# Nanobody substitutions against UPF0235 protein A2X36_14410

The target is UPF0235 protein A2X36_14410, from unclassified Elusimicrobiota.

Target sequence: MTGVPPRIEAAVFLKLRVHPGSKKDSIAKTGPDRYEISVRAPAENGRANAACLDLLGRELGVPPRSIRLIKGGKSPSKIVEVLQR

Starting nanobody, numbered sequentially along the chain: QVQLQESGGGSVQPGGSLTLSCAASGYTDSIFLIGWFRQAPGKENEGVAAIITFTGSTTYADSVKGRFTISRDNAKDTVYLRMNSLKPEDTAIYYCASMSADDDDVNEYNYWGQGTQVTVSS

Backbone model:
């Protein structure tokens, strides 16, 4: 078996650690595929998730619609897909 | 921590069908992506199909679109590759592989099966 497989379709996955209800919005890259994100928005009704994707989109220079939550909707540990062309 | 086992390979004539299975065991809760890959003799490894386990979203290589279908059993940690209208060019060893949220690099297929041979010839 060979090592790194060729692309099927481009996708980049990021692991996020999210802290809702924080005093300030902040984002820090903590590893090659990892970000730690604090948002003022509360965890309720997906508000922290939406704020997190907005902040991450600004950090990455992509529109928020290019970022899709694929795991951890109600968890502080999340996986997102960043859609690329 | 994750073990993958392929099954369902074999020999068929052109135009035939096969379904491959990929059974996952071990710490499977963190798997978020399972993919099928193939390698023909003297060729590079090629991605065939992938499924995101929590959304059901699928991706296919252009060479297999319309002929192959990847699916997942909701009740089991098993992913299937249904292969229809098989051609000699589909002859390869097929591997399943997975990505897990628990791994340091969430953009690498860190767990691979041992492979199952598919041969399409008359």

All structures and changes in binding described here come from computation, and none has been measured.

## 1. I52R/M99K

I52R/M99K scores above the starting design and becomes the current lead. In CDR2, I52 rests against target I70, whereas R52 forms a salt bridge with target E81. In CDR3, K99 keeps methionine's contact with target F13 and pairs with target E9. Matching these acidic residues probably helps, though neither substitution is tested alone.

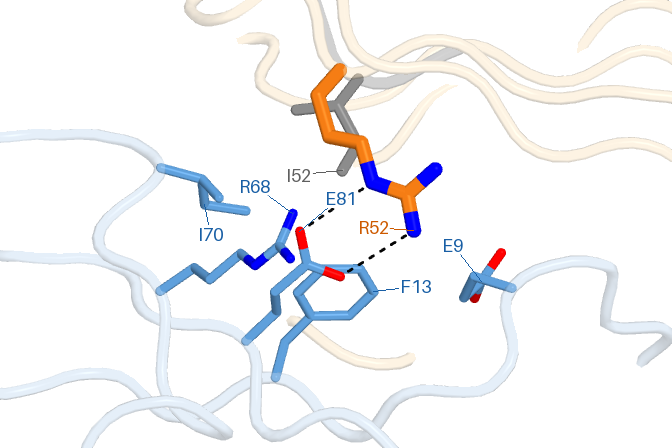
I52R near target E9, F13, I70 and E81, with the old side chain gray, the new one orange and target residues blue. Only one of the repeated predictions is pictured each time, with dashes for its possible hydrogen bonds; the description keeps to bonds found in a majority of the models.

## 2. D29S/R52H

D29S/R52H is predicted to weaken binding. Position 29, in CDR1, only grazes target K71 with either side chain. H52 contacts target I70 but replaces the salt bridge to target E81 with a hydrogen bond. Histidine is mostly uncharged, so lost charge pairing is a plausible cause.

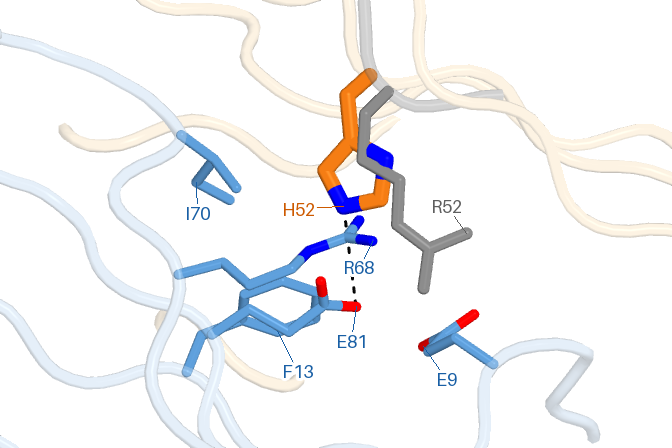
R52H beside target I70 and E81.

## 3. S57W

S57W ranks better and is carried forward. Serine at this CDR2 position has no lasting contact, while tryptophan lies against target R68 and I70. Its broad ring likely covers nonpolar surface that serine cannot reach.

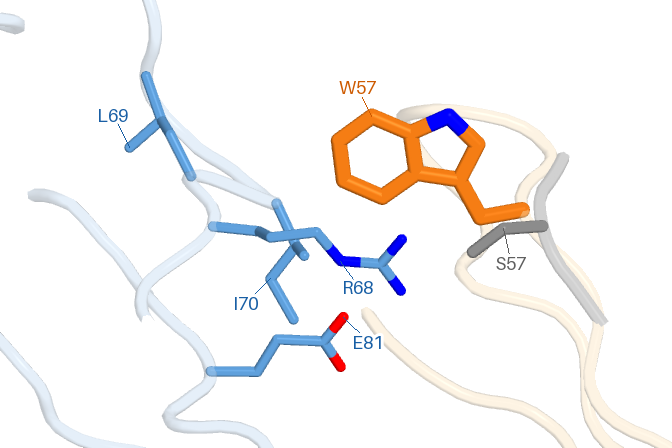
S57W with target R68, L69, I70 and E81.

## 4. F54E

F54E is expected to help, and it joins the current lead. Glutamate preserves this CDR2 position's contact with target K71 and adds a hydrogen bond to the backbone of target G72, which phenylalanine's ring cannot make. Binder D29 and F32 also gain contacts with that lysine.

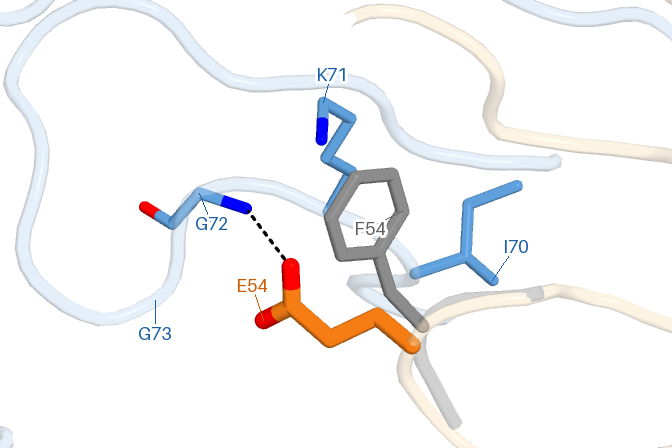
F54E near target K71, G72 and G73.

## 5. F32P/E54F/D105T

F32P/E54F/D105T scores far below the current lead, and the mutant cannot be placed reliably on the target. It removes the CDR1 ring that sits among target F13, I70, K71 and I79, and reverses the favorable F54E. Any relief from removing CDR3's D105, whose charge lies near target D33, appears to be outweighed.

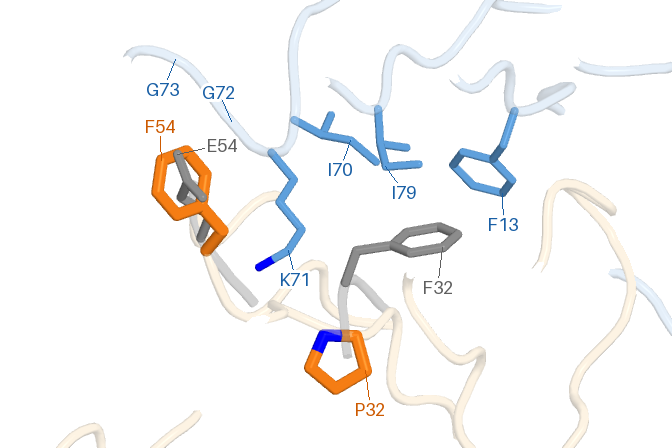
E54F and F32P laid onto the earlier pose, near target F13, I70, K71 and I79.

## 6. F32M

F32M alone ranks far worse. No dependable binding arrangement emerges, so methionine's contacts are unknown. Since methionine is also hydrophobic, the patch around target F13, I70 and I79 seems to need the flat, rigid shape of phenylalanine.

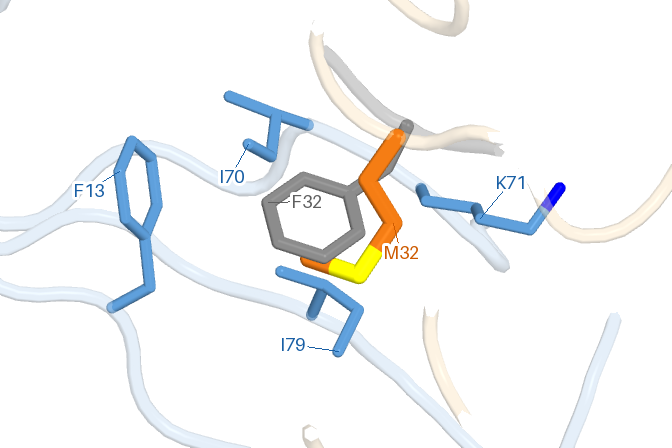
F32M laid onto the earlier pose, among target F13, I70, K71 and I79.

## 7. T55V/A101I/V106P

T55V/A101I/V106P is predicted to strengthen binding, making this mutant the current lead. In CDR2, V55 retains contact with target I70. In CDR3, I101 keeps its backbone hydrogen bond to target K15 and its contact with I79, while trading target K71 for S77 and K78. Binder P106 stays against target F13 and D33, loses a backbone hydrogen bond to the latter and reaches target K15. Added nonpolar bulk and a stiffer loop may both contribute, but the credit cannot be divided.

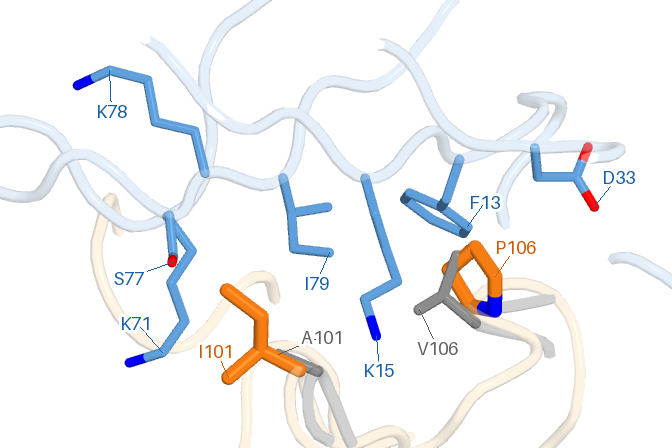
V106P and A101I with target F13, K15, D33, S77, K78 and I79.

## 8. T59S

T59S scores about level with the current lead and is not kept. This CDR2 position exchanges a hydrogen bond to the backbone of target I8 for simple contact with that residue, apparently an even trade.

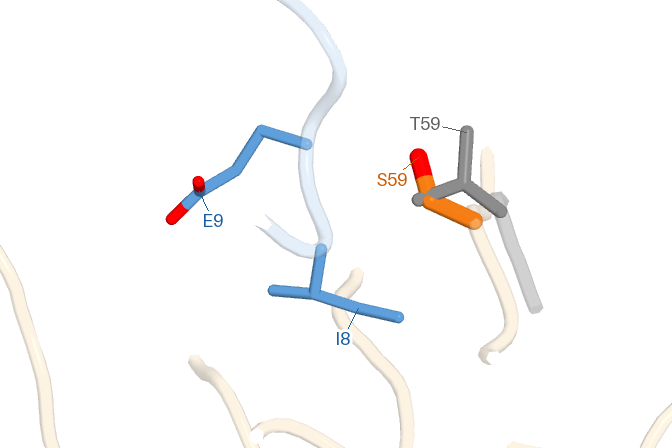
T59S beside target I8 and E9.

## 9. F32I/Y109M

F32I/Y109M is expected to hurt greatly. Binder I32 still meets target F13, I70 and I79, but no longer K71. In CDR3, methionine loses tyrosine's hydrogen bond and packing with target E9, and the nanobody shifts. The loss of either aromatic residue could be responsible.

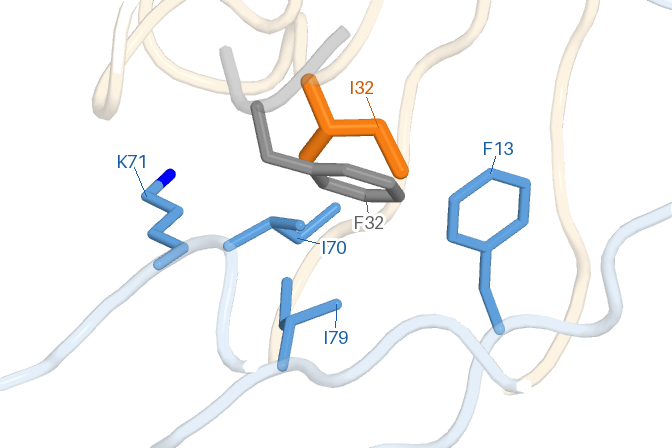
F32I among target F13, I70, K71 and I79.

## 10. R52L/V55T/W57S

R52L/V55T/W57S ranks far worse. L52 touches target F13 and I70 but cannot reproduce arginine's bonds to target E81 and the E9 backbone. Binder T55 and S57 make no stable contact. CDR2 thus gives up both charge pairing and nonpolar coverage, which together may explain the large drop.

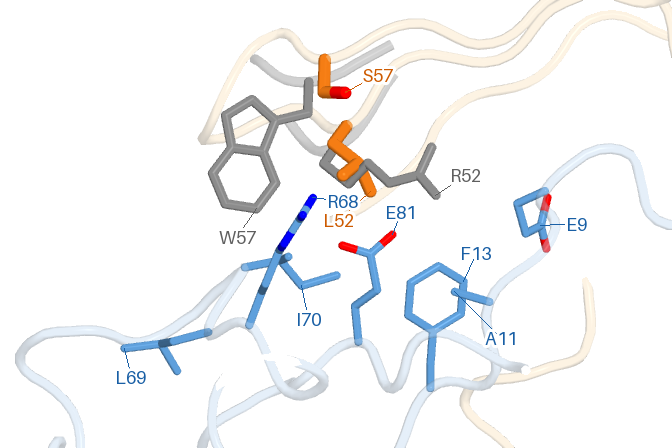
R52L and W57S near target F13, R68, I70 and E81.

## 11. I31Q

Binding is predicted to weaken with I31Q. Both side chains at this CDR1 position merely brush target K71, so direct contacts do not explain the result. Elsewhere, binder R52 and T59 lose hydrogen bonds to the target backbone, suggesting an indirect effect.

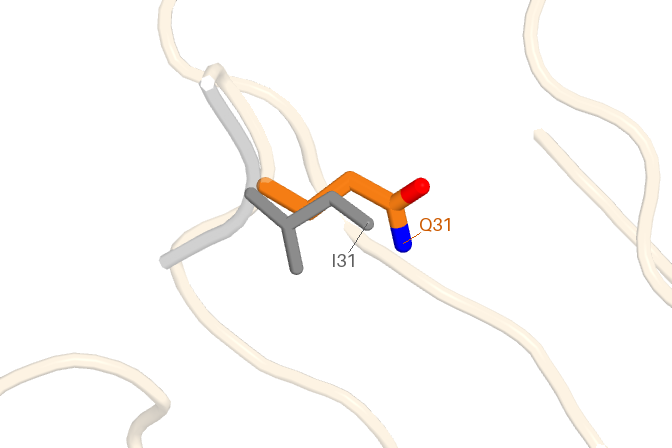
I31Q, with no target residue close enough to draw.

## 12. R52K/W57Y

R52K/W57Y scores below the current lead. K52 preserves the salt bridge to target E81 but lacks arginine's hydrogen bond to the target E9 backbone. Y57 keeps target R68 and loses I70. Although charge and aromatic character survive, the smaller groups seem to span less of the site.

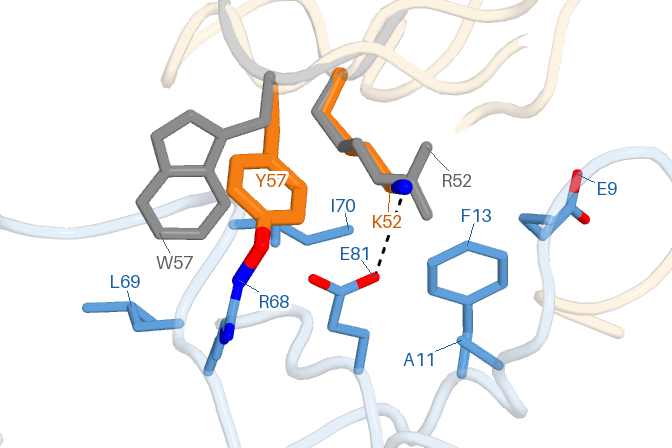
R52K and W57Y with target E9, R68, I70 and E81.

## 13. W57R

W57R is expected to hurt. Arginine gains a salt bridge to target E81, but leaves target I70 and brings positive charge against target R68. The new ion pair apparently does not repay the repulsion and lost packing.

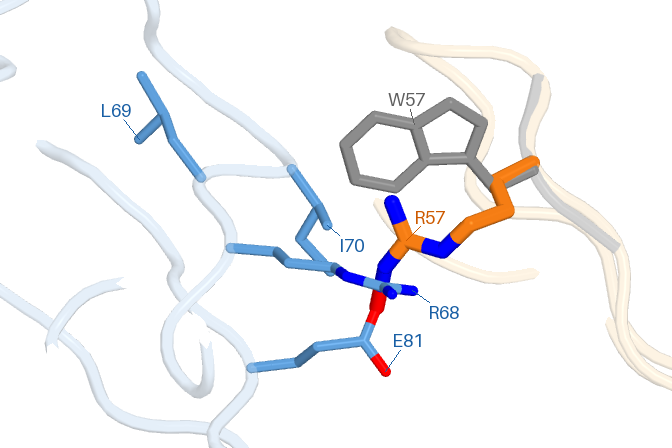
W57R near target R68, I70 and E81.

## 14. A50L/R52W/N107I

A50L/R52W/N107I ranks far worse and yields no trustworthy model of the complex. Tryptophan cannot form R52's salt bridge, and isoleucine lacks the amide of CDR3's N107, which hydrogen-bonds to the backbone of target F13. Leucine adds CDR2 bulk where alanine only skims target I8. Crowding and lost polar bonds are both possible causes.

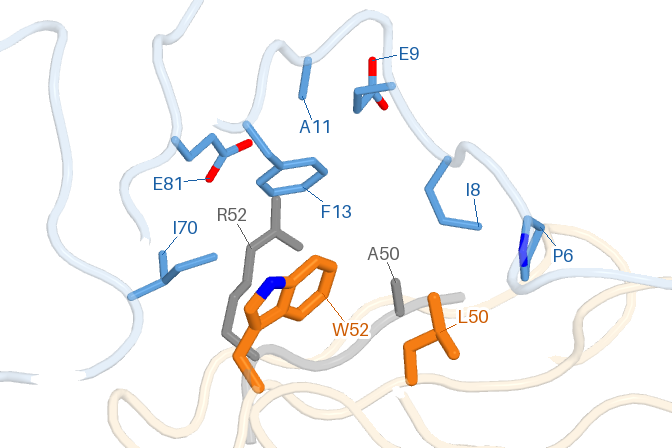
R52W and A50L near target I8, E9, F13, I70 and E81.

## 15. E54D/W57K/P106V

E54D/W57K/P106V is predicted to weaken binding sharply. In the current lead, E54 pairs with target K71 and bonds to the backbone of target G72 and G73. Aspartate, perhaps too short for this, contacts target I70 instead. K57 loses tryptophan's packing and scarcely reaches target E81, while V106 keeps target F13 and K15 but swaps D33 for I79. The individual costs remain unresolved.

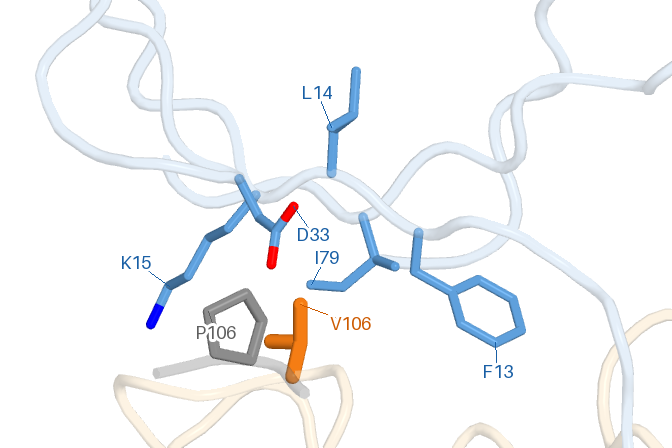
P106V with target F13, K15, D33 and I79.

## 16. I101F

With I101F, the design ranks worse. The backbone hydrogen bond survives, as do contacts with target S77 and I79, but the ring leans on target K15 instead of K78. This strand surface may fit a compact, branched side chain better.

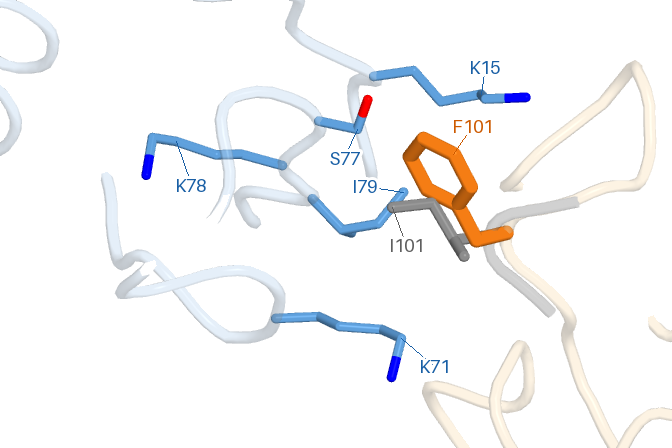
I101F beside target K15, S77, K78 and I79.

## 17. I31D

I31D scores far below the current lead, and its placement on the target is uncertain. Isoleucine's marginal contact with target K71 cannot account for this. Because glutamine also does poorly here, a hydrophobic residue may help shape CDR1 and position the neighboring F32.

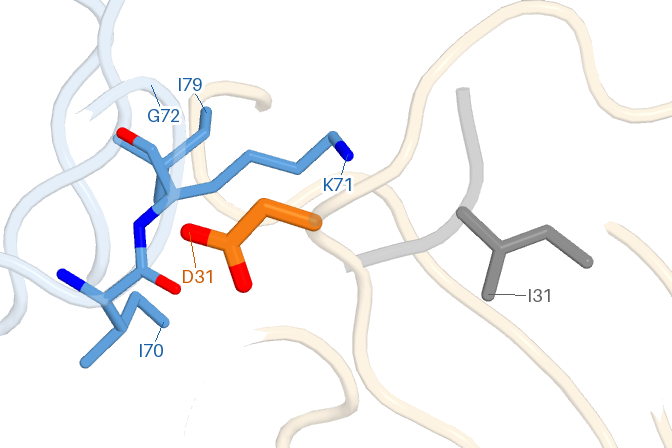
I31D laid onto the earlier pose, near target I70, K71, G72 and I79.

## 18. Y109R

Y109R is expected to hurt substantially. Tyrosine lies against target E9 and hydrogen-bonds to it. Arginine finds no steady partner despite its complementary charge, and the nanobody moves. Tyrosine's geometry therefore seems to matter more than charge attraction.

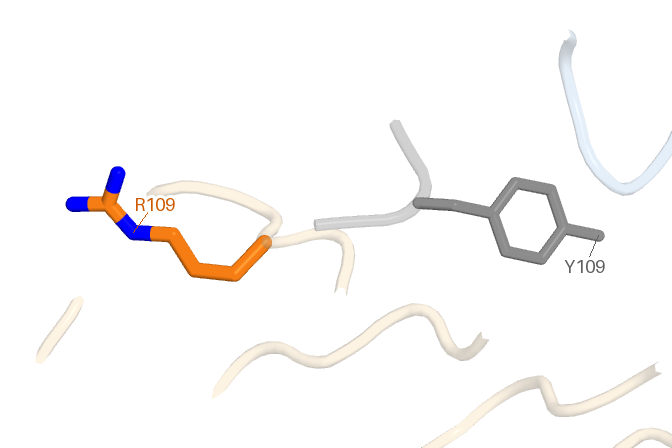
Y109R, with the old binder laid onto the new pose and no target residue close enough to draw.

## 19. L33P

L33P ranks far worse, with no reliable bound structure. Leucine at this CDR1 position contacts target E9 and F13. Proline shortens that reach and removes a backbone hydrogen-bond donor, possibly distorting the chain beside binder F32.

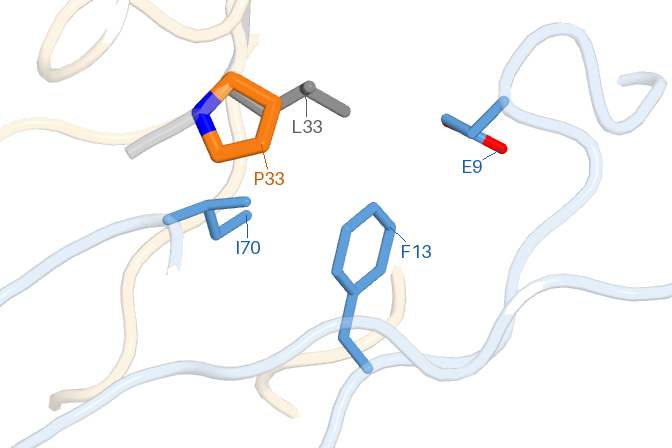
L33P laid onto the earlier pose, near target E9, F13 and I70.

## What the target wants from a binder

The best design is mutant 7, which carries I52R/F54E/T55V/S57W/M99K/A101I/V106P. It ranks far better than the start, and its interface is predicted with confidence.

Final sequence: QVQLQESGGGSVQPGGSLTLSCAASGYTDSIFLIGWFRQAPGKENEGVAAIRTEVGWTTYADSVKGRFTISRDNAKDTVYLRMNSLKPEDTAIYYCASKSIDDDDPNEYNYWGQGTQVTVSS

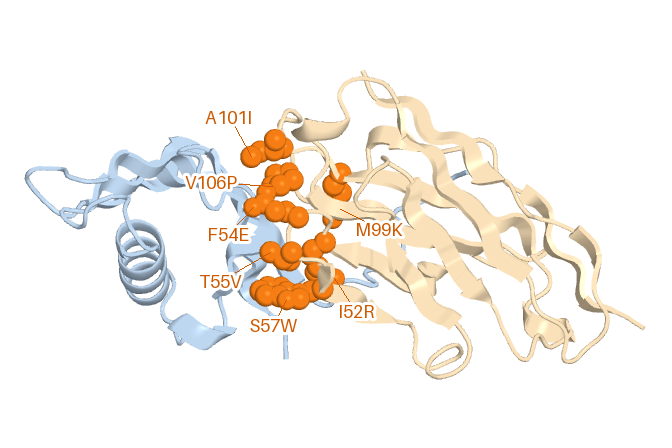
The final complex, with the target pale blue, the binder pale orange and side chains that differ from the start as orange spheres.

The predictions favor close nonpolar coverage of the target's strands around F13, I70 and I79. The binder supplies this with a phenylalanine ring at 32, supported by L33, a broad tryptophan at 57 and a branched isoleucine at 101. Binder V55 and P106 add to the coverage, though they are favored only as part of a group.

Around that center, the predictions favor polar side chains with the proper reach. Binder R52 pairs with target E81, binder K99 and Y109 engage target E9, and binder E54 meets target K71 and the adjoining glycine loop. CDR3 also hydrogen-bonds to target F13, K15 and R34.

On the binder, the predictions argue against replacing F32 or Y109, putting polar residues at 31 or proline at 33, placing positive charge at 57, or enlarging 101 to phenylalanine. Every mutant that gives up R52 or E54 also ranks worse, although always alongside other substitutions.